Tuning a minibinder against a bacterial PPC domain protein

The target is a bacterial PPC domain-containing protein, and its sequence may represent just one domain. Its binding site spans several strands and an adjoining helix, mixing hydrophobic, polar and charged side chains. All structures and outcomes here are computed predictions, and real binding may differ.

Target sequence: MHLLLRKILFAVFISLTINAQGQQSNDSQKCRFTKTVYGYLMVLREGDNVLAEIENLAKEQQIPSANFTGIGFAQEATFGFYDFNQKKFHPKTFNKVEMGSLTGSIAWSEGKPSLHIHGVAADDKFDAYGGHILALKVGTGSMEIYITVNQEKLERKIEQLLNANVLQLNCLKTKI

Starting binder, 64 residues: QRRRRLTREELEDLARSLKNSMSNFAFDAEDAADIAAAFGKDRGFSPEELAIFRAALVRFARES

In silico complex, binder last:
């Protein structure tokens, strides 16, 4: 009886340990961020949509405003340039590049996260391409994004003279 | 290897991300149609993919 009870407790313990370890492994594979002293560290995995993941984090965590930097691998990186002379938008996609620089900010516009992101990508010949980022998909490996959160909610609003959606500082809104 | 066709959900998610990536630019639904065409050409979208993507981007531009 005593020996049988110990065998049953051991089997139950092993089963619970296996279940807990398996669940932790699945949760680890789905985990994309952790909280830091001043914000978040994101580690994104192959196939992830970087802009969507940052947007989703901002919504879920109700980030009032932030800046971020990043580094990692992209299977697709699309930059954009607006040619004022031709009044044409020029997107360009590069495949299988390394992001040597990713810099951006998180604010709000019309109740939704508003991202502004630039970066520099390098290809397998070490040629570098840079500018405004329109789309970014994580490649083989990972992408690391360090986010520093500010205390105040900041918004972007269209400024008529600039025809641009400009980041607003609260001191300007208080005085004007 | 042939480029994999994107699903409707993937195209709409990409359009949402693109609209958000351009949130520091002022652009309207007419701009969205031109941007979607340029983006789709660069990415090699099929006519069906482009139609879905353009409609989504125009919709998101109108919602802002």

The binder meets the site mainly through its first two helices and the loop between them. Every mutation is in the binder, and each variant is made from and compared with the current lead, the best design so far.

What happens when Ala26→His is paired with Ala38→Ile? The pair is expected to hurt. Ala26, in the loop, rests on target Asn163, and Ala38, in helix 2, on target Pro91. The variant cannot be placed reliably. Crowding is plausible, but neither mutation can be singled out.

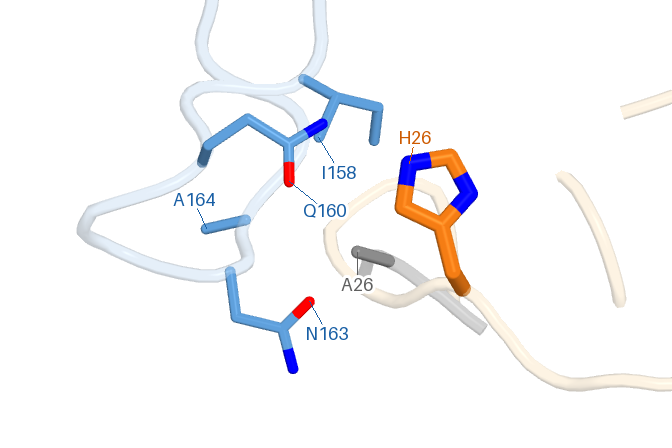
Ala26→His near target Ile158, Gln160, Asn163 and Ala164, with the old side chain gray, the new orange and target residues blue. Dashes in these pictures mark polar contacts in a single prediction; only those that persist from model to model count as bonds in the text.

Does Asp34→Glu in helix 2 matter? Predicted binding hardly moves. Aspartate has no consistent partner here, and the longer glutamate only grazes target Lys87, so the starting design stays in place.

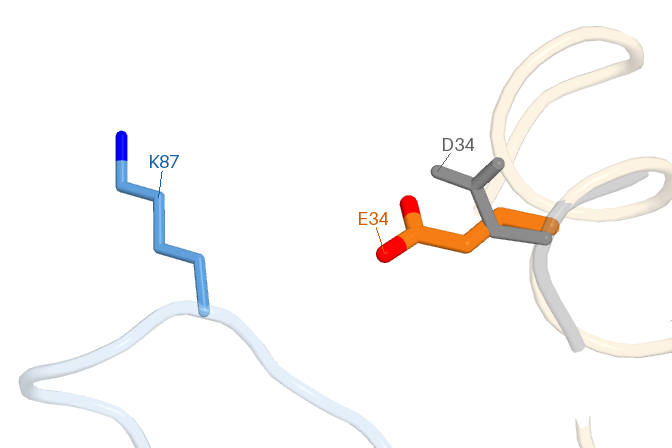
Asp34→Glu beside target Lys87.

How does Ala38→Trp fare? It is a predicted loss. Alanine's methyl group sits against target Pro91, whereas the tryptophan variant finds no dependable binding position. The spot probably lacks room for a large ring.

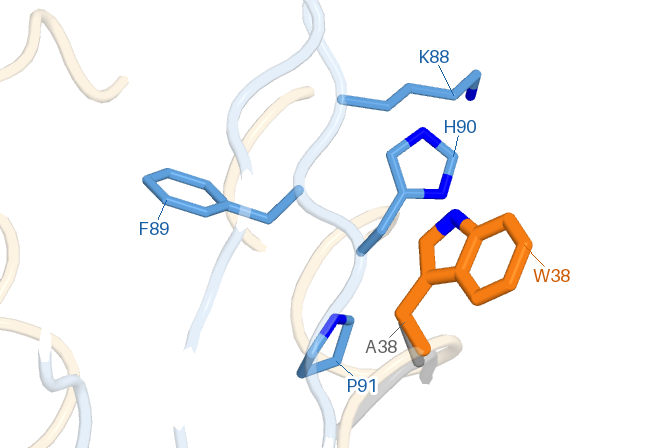
Ala38→Trp near target Lys88, Phe89, His90 and Pro91.

What does Ser21→Met do in helix 1? Expected binding is about level. Serine touches target Leu134 and hydrogen bonds to its backbone. Methionine loses that bond but reaches target Leu51, Leu115, His116 and Ile117. Meanwhile, binder Asn20 and Ser23 lose contacts with target Leu115 and Ser114, which may cancel the extra packing. The mutation is not kept.

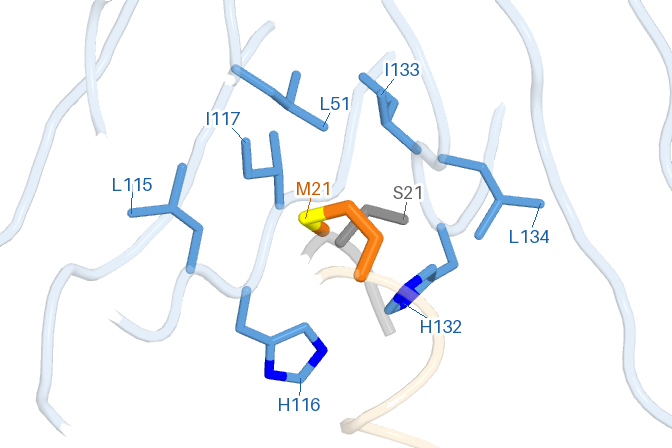
Ser21→Met among target Leu51, Leu115, His116, Ile117 and Leu134.

What about Phe25→Tyr in the loop? No clear change is predicted. Phenylalanine lies against target His132, and tyrosine adds contact with target Tyr82 and Phe84. Either ring seems to suit this aromatic patch, and phenylalanine stays.

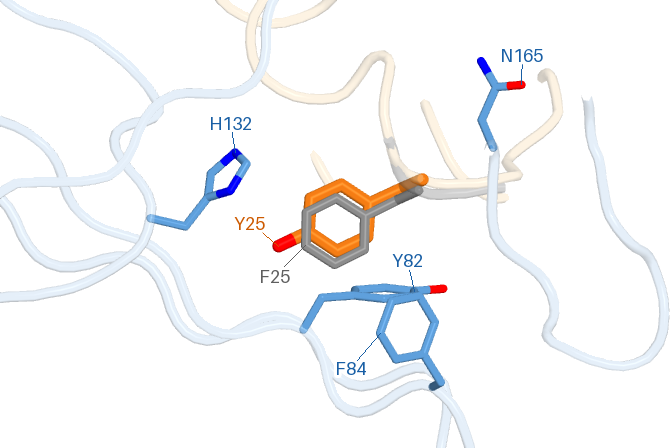
Phe25→Tyr with target Tyr82, Phe84 and His132.

What follows from Asp42→Gly in helix 2? This variant is a poorer predicted binder. Aspartate lies along target Pro91, Lys92 and Thr93, hydrogen bonding to both the backbone and side chain of Thr93. Glycine has no side chain to do this and tends to weaken helices, and the variant's placement becomes uncertain.

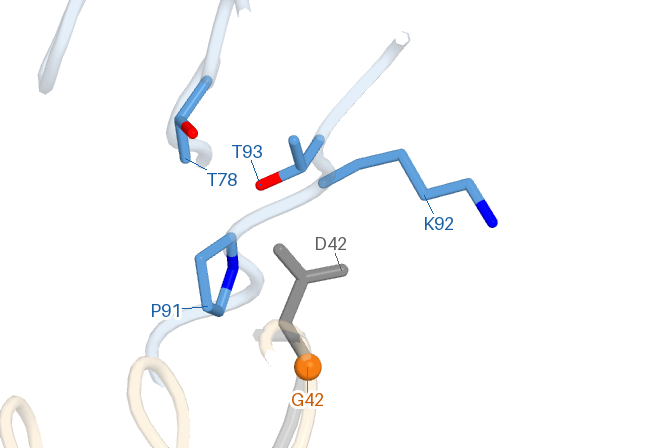
Asp42→Gly, laid onto the earlier design's pose, near target Pro91, Lys92 and Thr93.

How does Ser21→Ala compare? It is expected to help, and the variant becomes the current lead. Alanine gives up the bond to the target Leu134 backbone but keeps the packing there and its own backbone bond to target His132. Binder Asp13 gains a hydrogen bond to target Asn49, and binder Asn20 one to the backbone of target Pro113. A small, nonpolar, helix-favoring residue may fit this hydrophobic spot without disturbing its neighbors as methionine does.

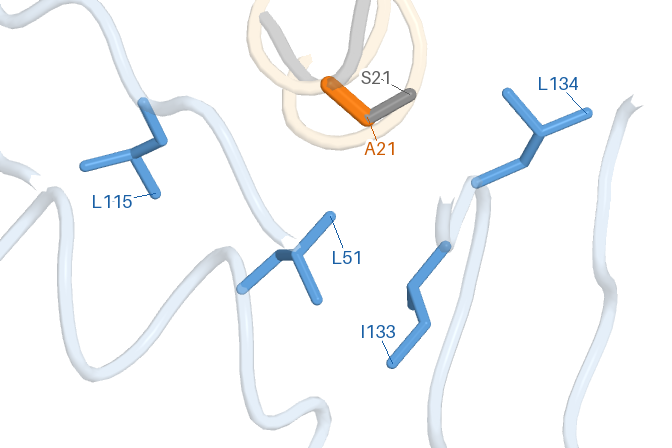
Ser21→Ala among target Leu51, Leu115, Ile133 and Leu134.

What is the effect of Asp13→Ser in helix 1? The result is a predicted loss. Aspartate hydrogen bonds to target Asn49, which the shorter serine scarcely reaches. Binder Arg16 also ends up near target Lys112, bringing positive charges together. Both changes could contribute.

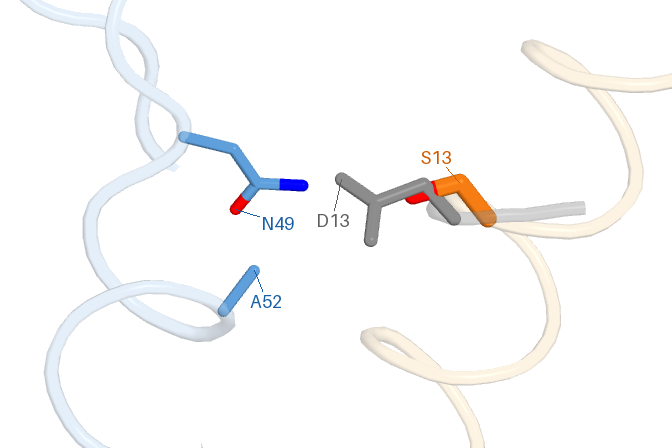
Asp13→Ser near target Asn49 and Ala52.

Where does Asp42→Met lead? It is expected to hurt badly, leaving no trustworthy model of the complex. Methionine has ample length but cannot reproduce aspartate's hydrogen bonds to target Thr93. Together with the glycine result, this suggests that the polar group matters.

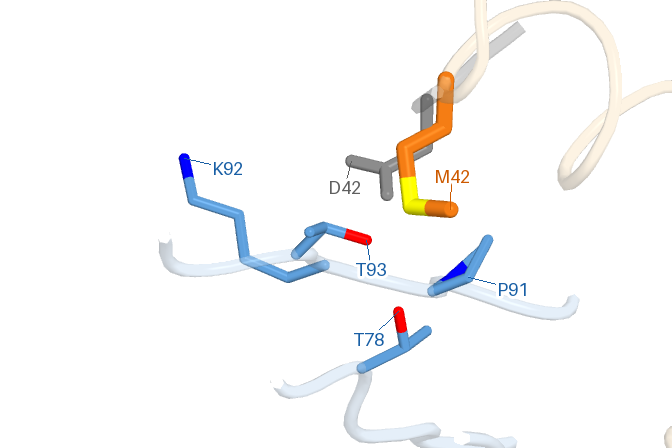
Asp42→Met near target Thr78, Pro91, Lys92 and Thr93.

What do Asn24→Lys and Phe39→Leu do together? They bring a large predicted loss. In the loop, Asn24 hydrogen bonds to target His116 and pairs its backbone with target Asn165. In helix 2, Phe39 covers target Thr78 and Ala135. The variant has no reliable placement, and the long charged lysine, the smaller leucine or both could be responsible.

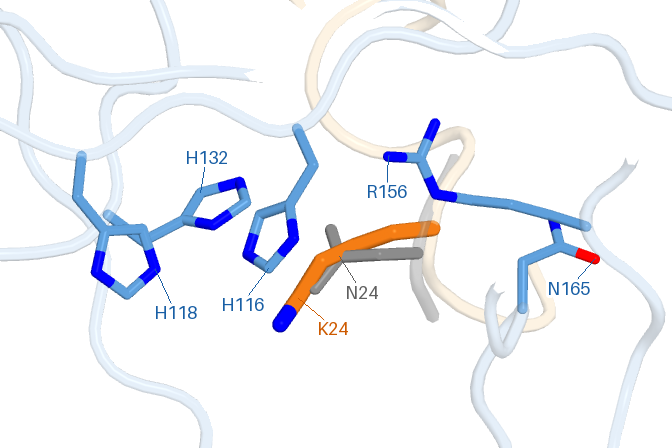
Asn24→Lys near target His116, His132, Arg156 and Asn165.

How does Arg16→Tyr in helix 1 turn out? It gives a poorer predicted binder. Arginine lies against target Glu55, though also near the positive target Lys59. Tyrosine only brushes target Glu55 and Lys112, and binder Asp13, Ser17 and Asn20 each lose a hydrogen bond. A long, flexible cation seems to suit Glu55 better than a neutral ring.

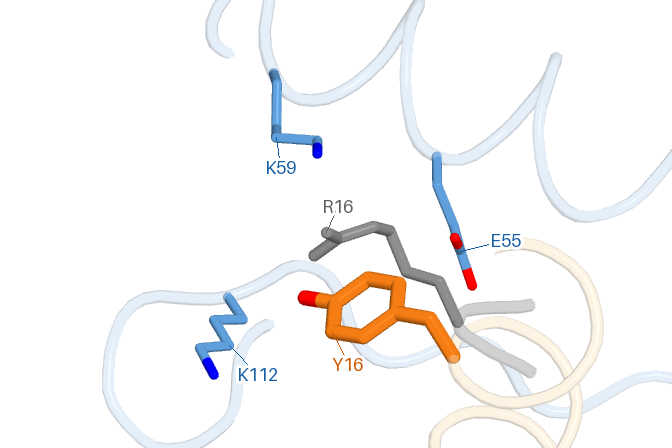
Arg16→Tyr near target Glu55, Lys59 and Lys112.

Does Asn24→Asp make a difference? It is expected to hurt. Aspartate keeps asparagine's packing and hydrogen bond with target His116 and the backbone pairing with target Asn165, so the contacts do not explain the result. One possibility is that a charge is costly to bury here.

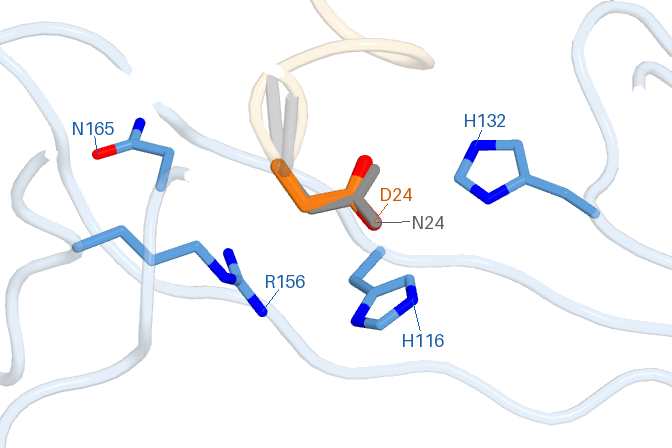
Asn24→Asp with target His116, His132, Arg156 and Asn165.

What comes of combining Asn20→Lys with Asp42→Leu? The variant is a much poorer predicted binder, with no convincing docked position. In helix 1, Asn20 bonds to the backbone of target Pro113 and Leu115. Leucine at 42 cannot make aspartate's side-chain bonds to target Thr93, which fits the earlier losses there, but the lysine's share is unknown.

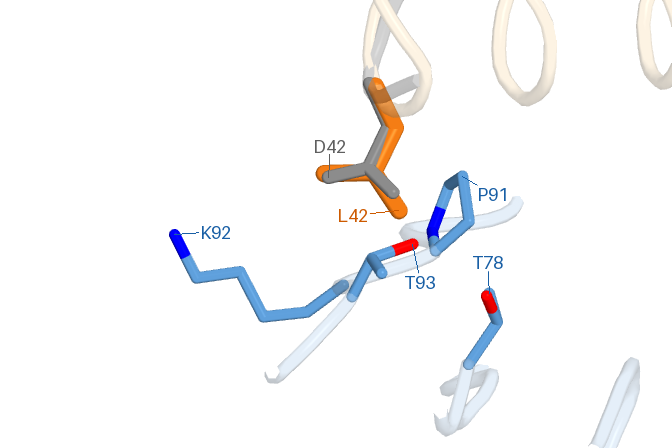
Asp42→Leu, laid onto the earlier design's pose, near target Pro91, Lys92 and Thr93.

And Asn20→Ile on its own? This is a large predicted gain, and it joins Ala21 in the current lead. Isoleucine trades asparagine's bonds to the target backbone for packing against target Leu51 and Glu55, while still touching target Leu115. Binder Asp13 draws against target Asn49 and binder Arg16 against target Ala52, although binder Ser17 and Ala21 each lose a hydrogen bond. Covering the two leucines with a hydrophobic side chain appears to be worth more than the lost bonds.

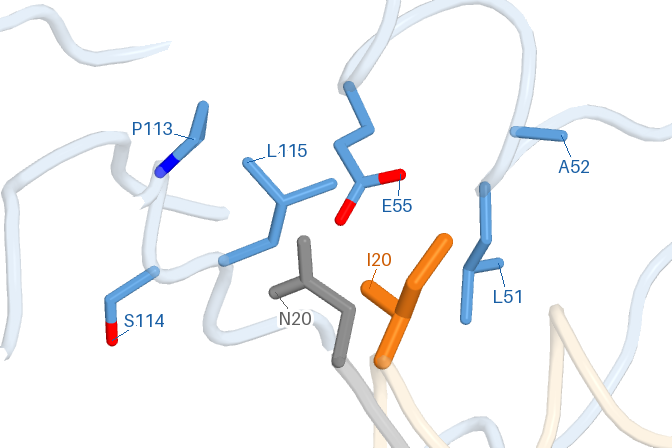
Asn20→Ile among target Leu51, Ala52, Glu55 and Leu115.

How do Arg16→Val and Ser17→His fare in helix 1? The pair is expected to hurt severely. Arg16 now forms a salt bridge with target Glu55 and a hydrogen bond to target Asn56, whereas valine makes no lasting contact. Ser17 bonds to the target Leu134 backbone, and histidine instead reaches target Asn49, Leu51 and Leu136. Those new contacts do not rescue the variant. Losing arginine may be the cause, but histidine is not tested alone.

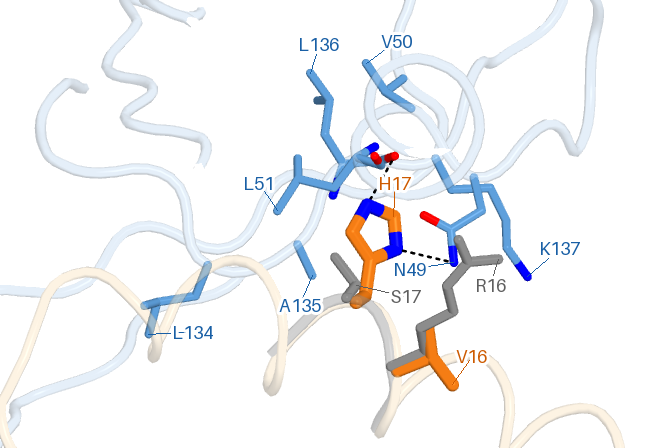
Ser17→His, from the variant with Arg16→Val, near target Asn49, Leu51, Ala135 and Leu136.

What does Asp42→Glu change? Predicted binding is essentially the same, so aspartate stays. Glutamate preserves the packing along target Pro91 to Thr93 and the hydrogen bonds to Thr93. Set beside glycine and methionine, this suggests that the carboxylate matters more than its exact reach.

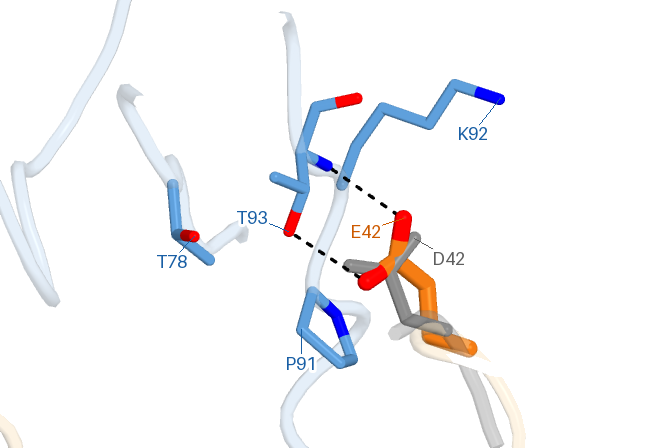
Asp42→Glu with target Pro91, Lys92 and Thr93.

What happens with Arg16→Asp and Ile20→Pro? A steep loss is predicted, and the binder can no longer be placed with confidence. Aspartate puts a negative charge where arginine pairs with target Glu55. Proline replaces the side chain covering target Leu51 and Leu115 and may kink helix 1. Either could account for the outcome.

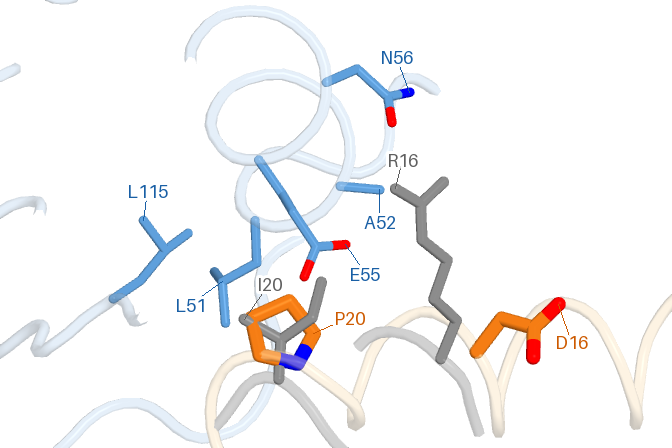
Ile20→Pro, from the variant with Arg16→Asp, near target Leu51, Glu55 and Leu115.

What is the result of Leu14→Tyr with Ile35→Leu? The variant is a better predicted binder and takes over as the current lead. In helix 1, Leu14 hardly meets target Ala135, while tyrosine hydrogen bonds to target Glu76 and lies against target Lys137. In helix 2, Ile35 packs against target Phe89, which leucine only skims. Binder Ser23 gains bonds to target Ser114, while binder Asn24 and Phe25 shed some contacts. Tyrosine's reach and hydroxyl offer a plausible explanation, but the two mutations are not separated.

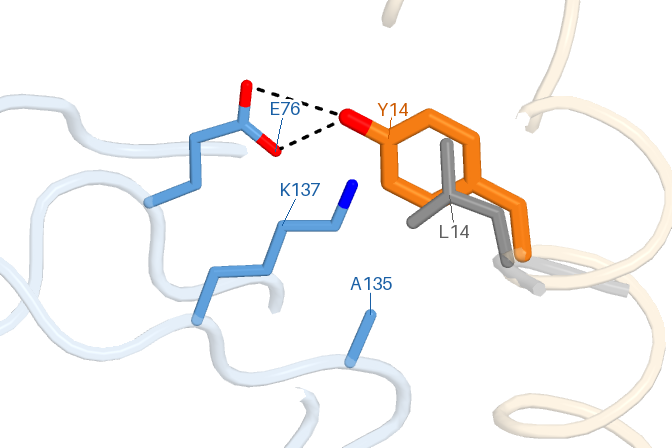
Leu14→Tyr near target Glu76, Ala135 and Lys137.

That variant is the best overall. It carries Leu14→Tyr, Asn20→Ile, Ser21→Ala and Ile35→Leu, has a confidently modelled interface, and is a far better predicted binder than the start.

Final binder: QRRRRLTREELEDYARSLKIAMSNFAFDAEDAADLAAAFGKDRGFSPEELAIFRAALVRFARES

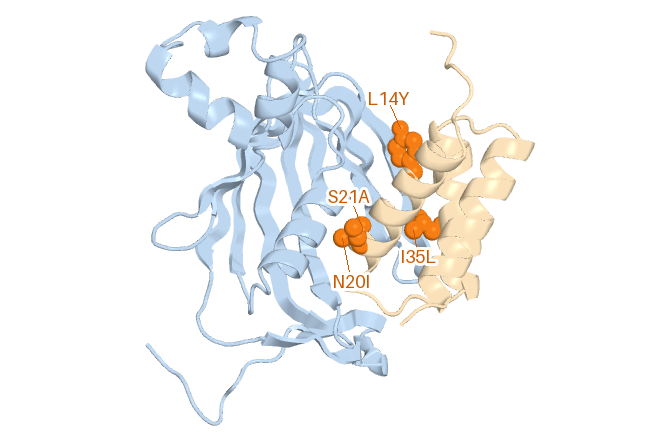
The final complex, with the target pale blue, the binder pale orange and side chains that differ from the start as orange spheres.

For this target, the predictions favor a hydrophobic center on helix 1, with isoleucine at binder position 20 against target Leu51 and Leu115, and alanine at 21 against target Leu134. Around it, they favor polar partners: binder Asp13 for target Asn49, binder Arg16 for target Glu55, and possibly binder Tyr14 for target Glu76. In the loop, they favor neutral Asn24 at target His116 and accept either phenylalanine or tyrosine at 25. On helix 2, they favor a small residue at 38 against target Pro91 and a carboxylate at 42 for target Thr93.

The predictions argue against bulk at binder position 38, charge at 24, shortening Asp13, replacing Arg16, and glycine or a hydrophobic side chain at 42. Extra contacts alone, as with methionine at 21 or tyrosine at 25, are not enough to improve predicted binding.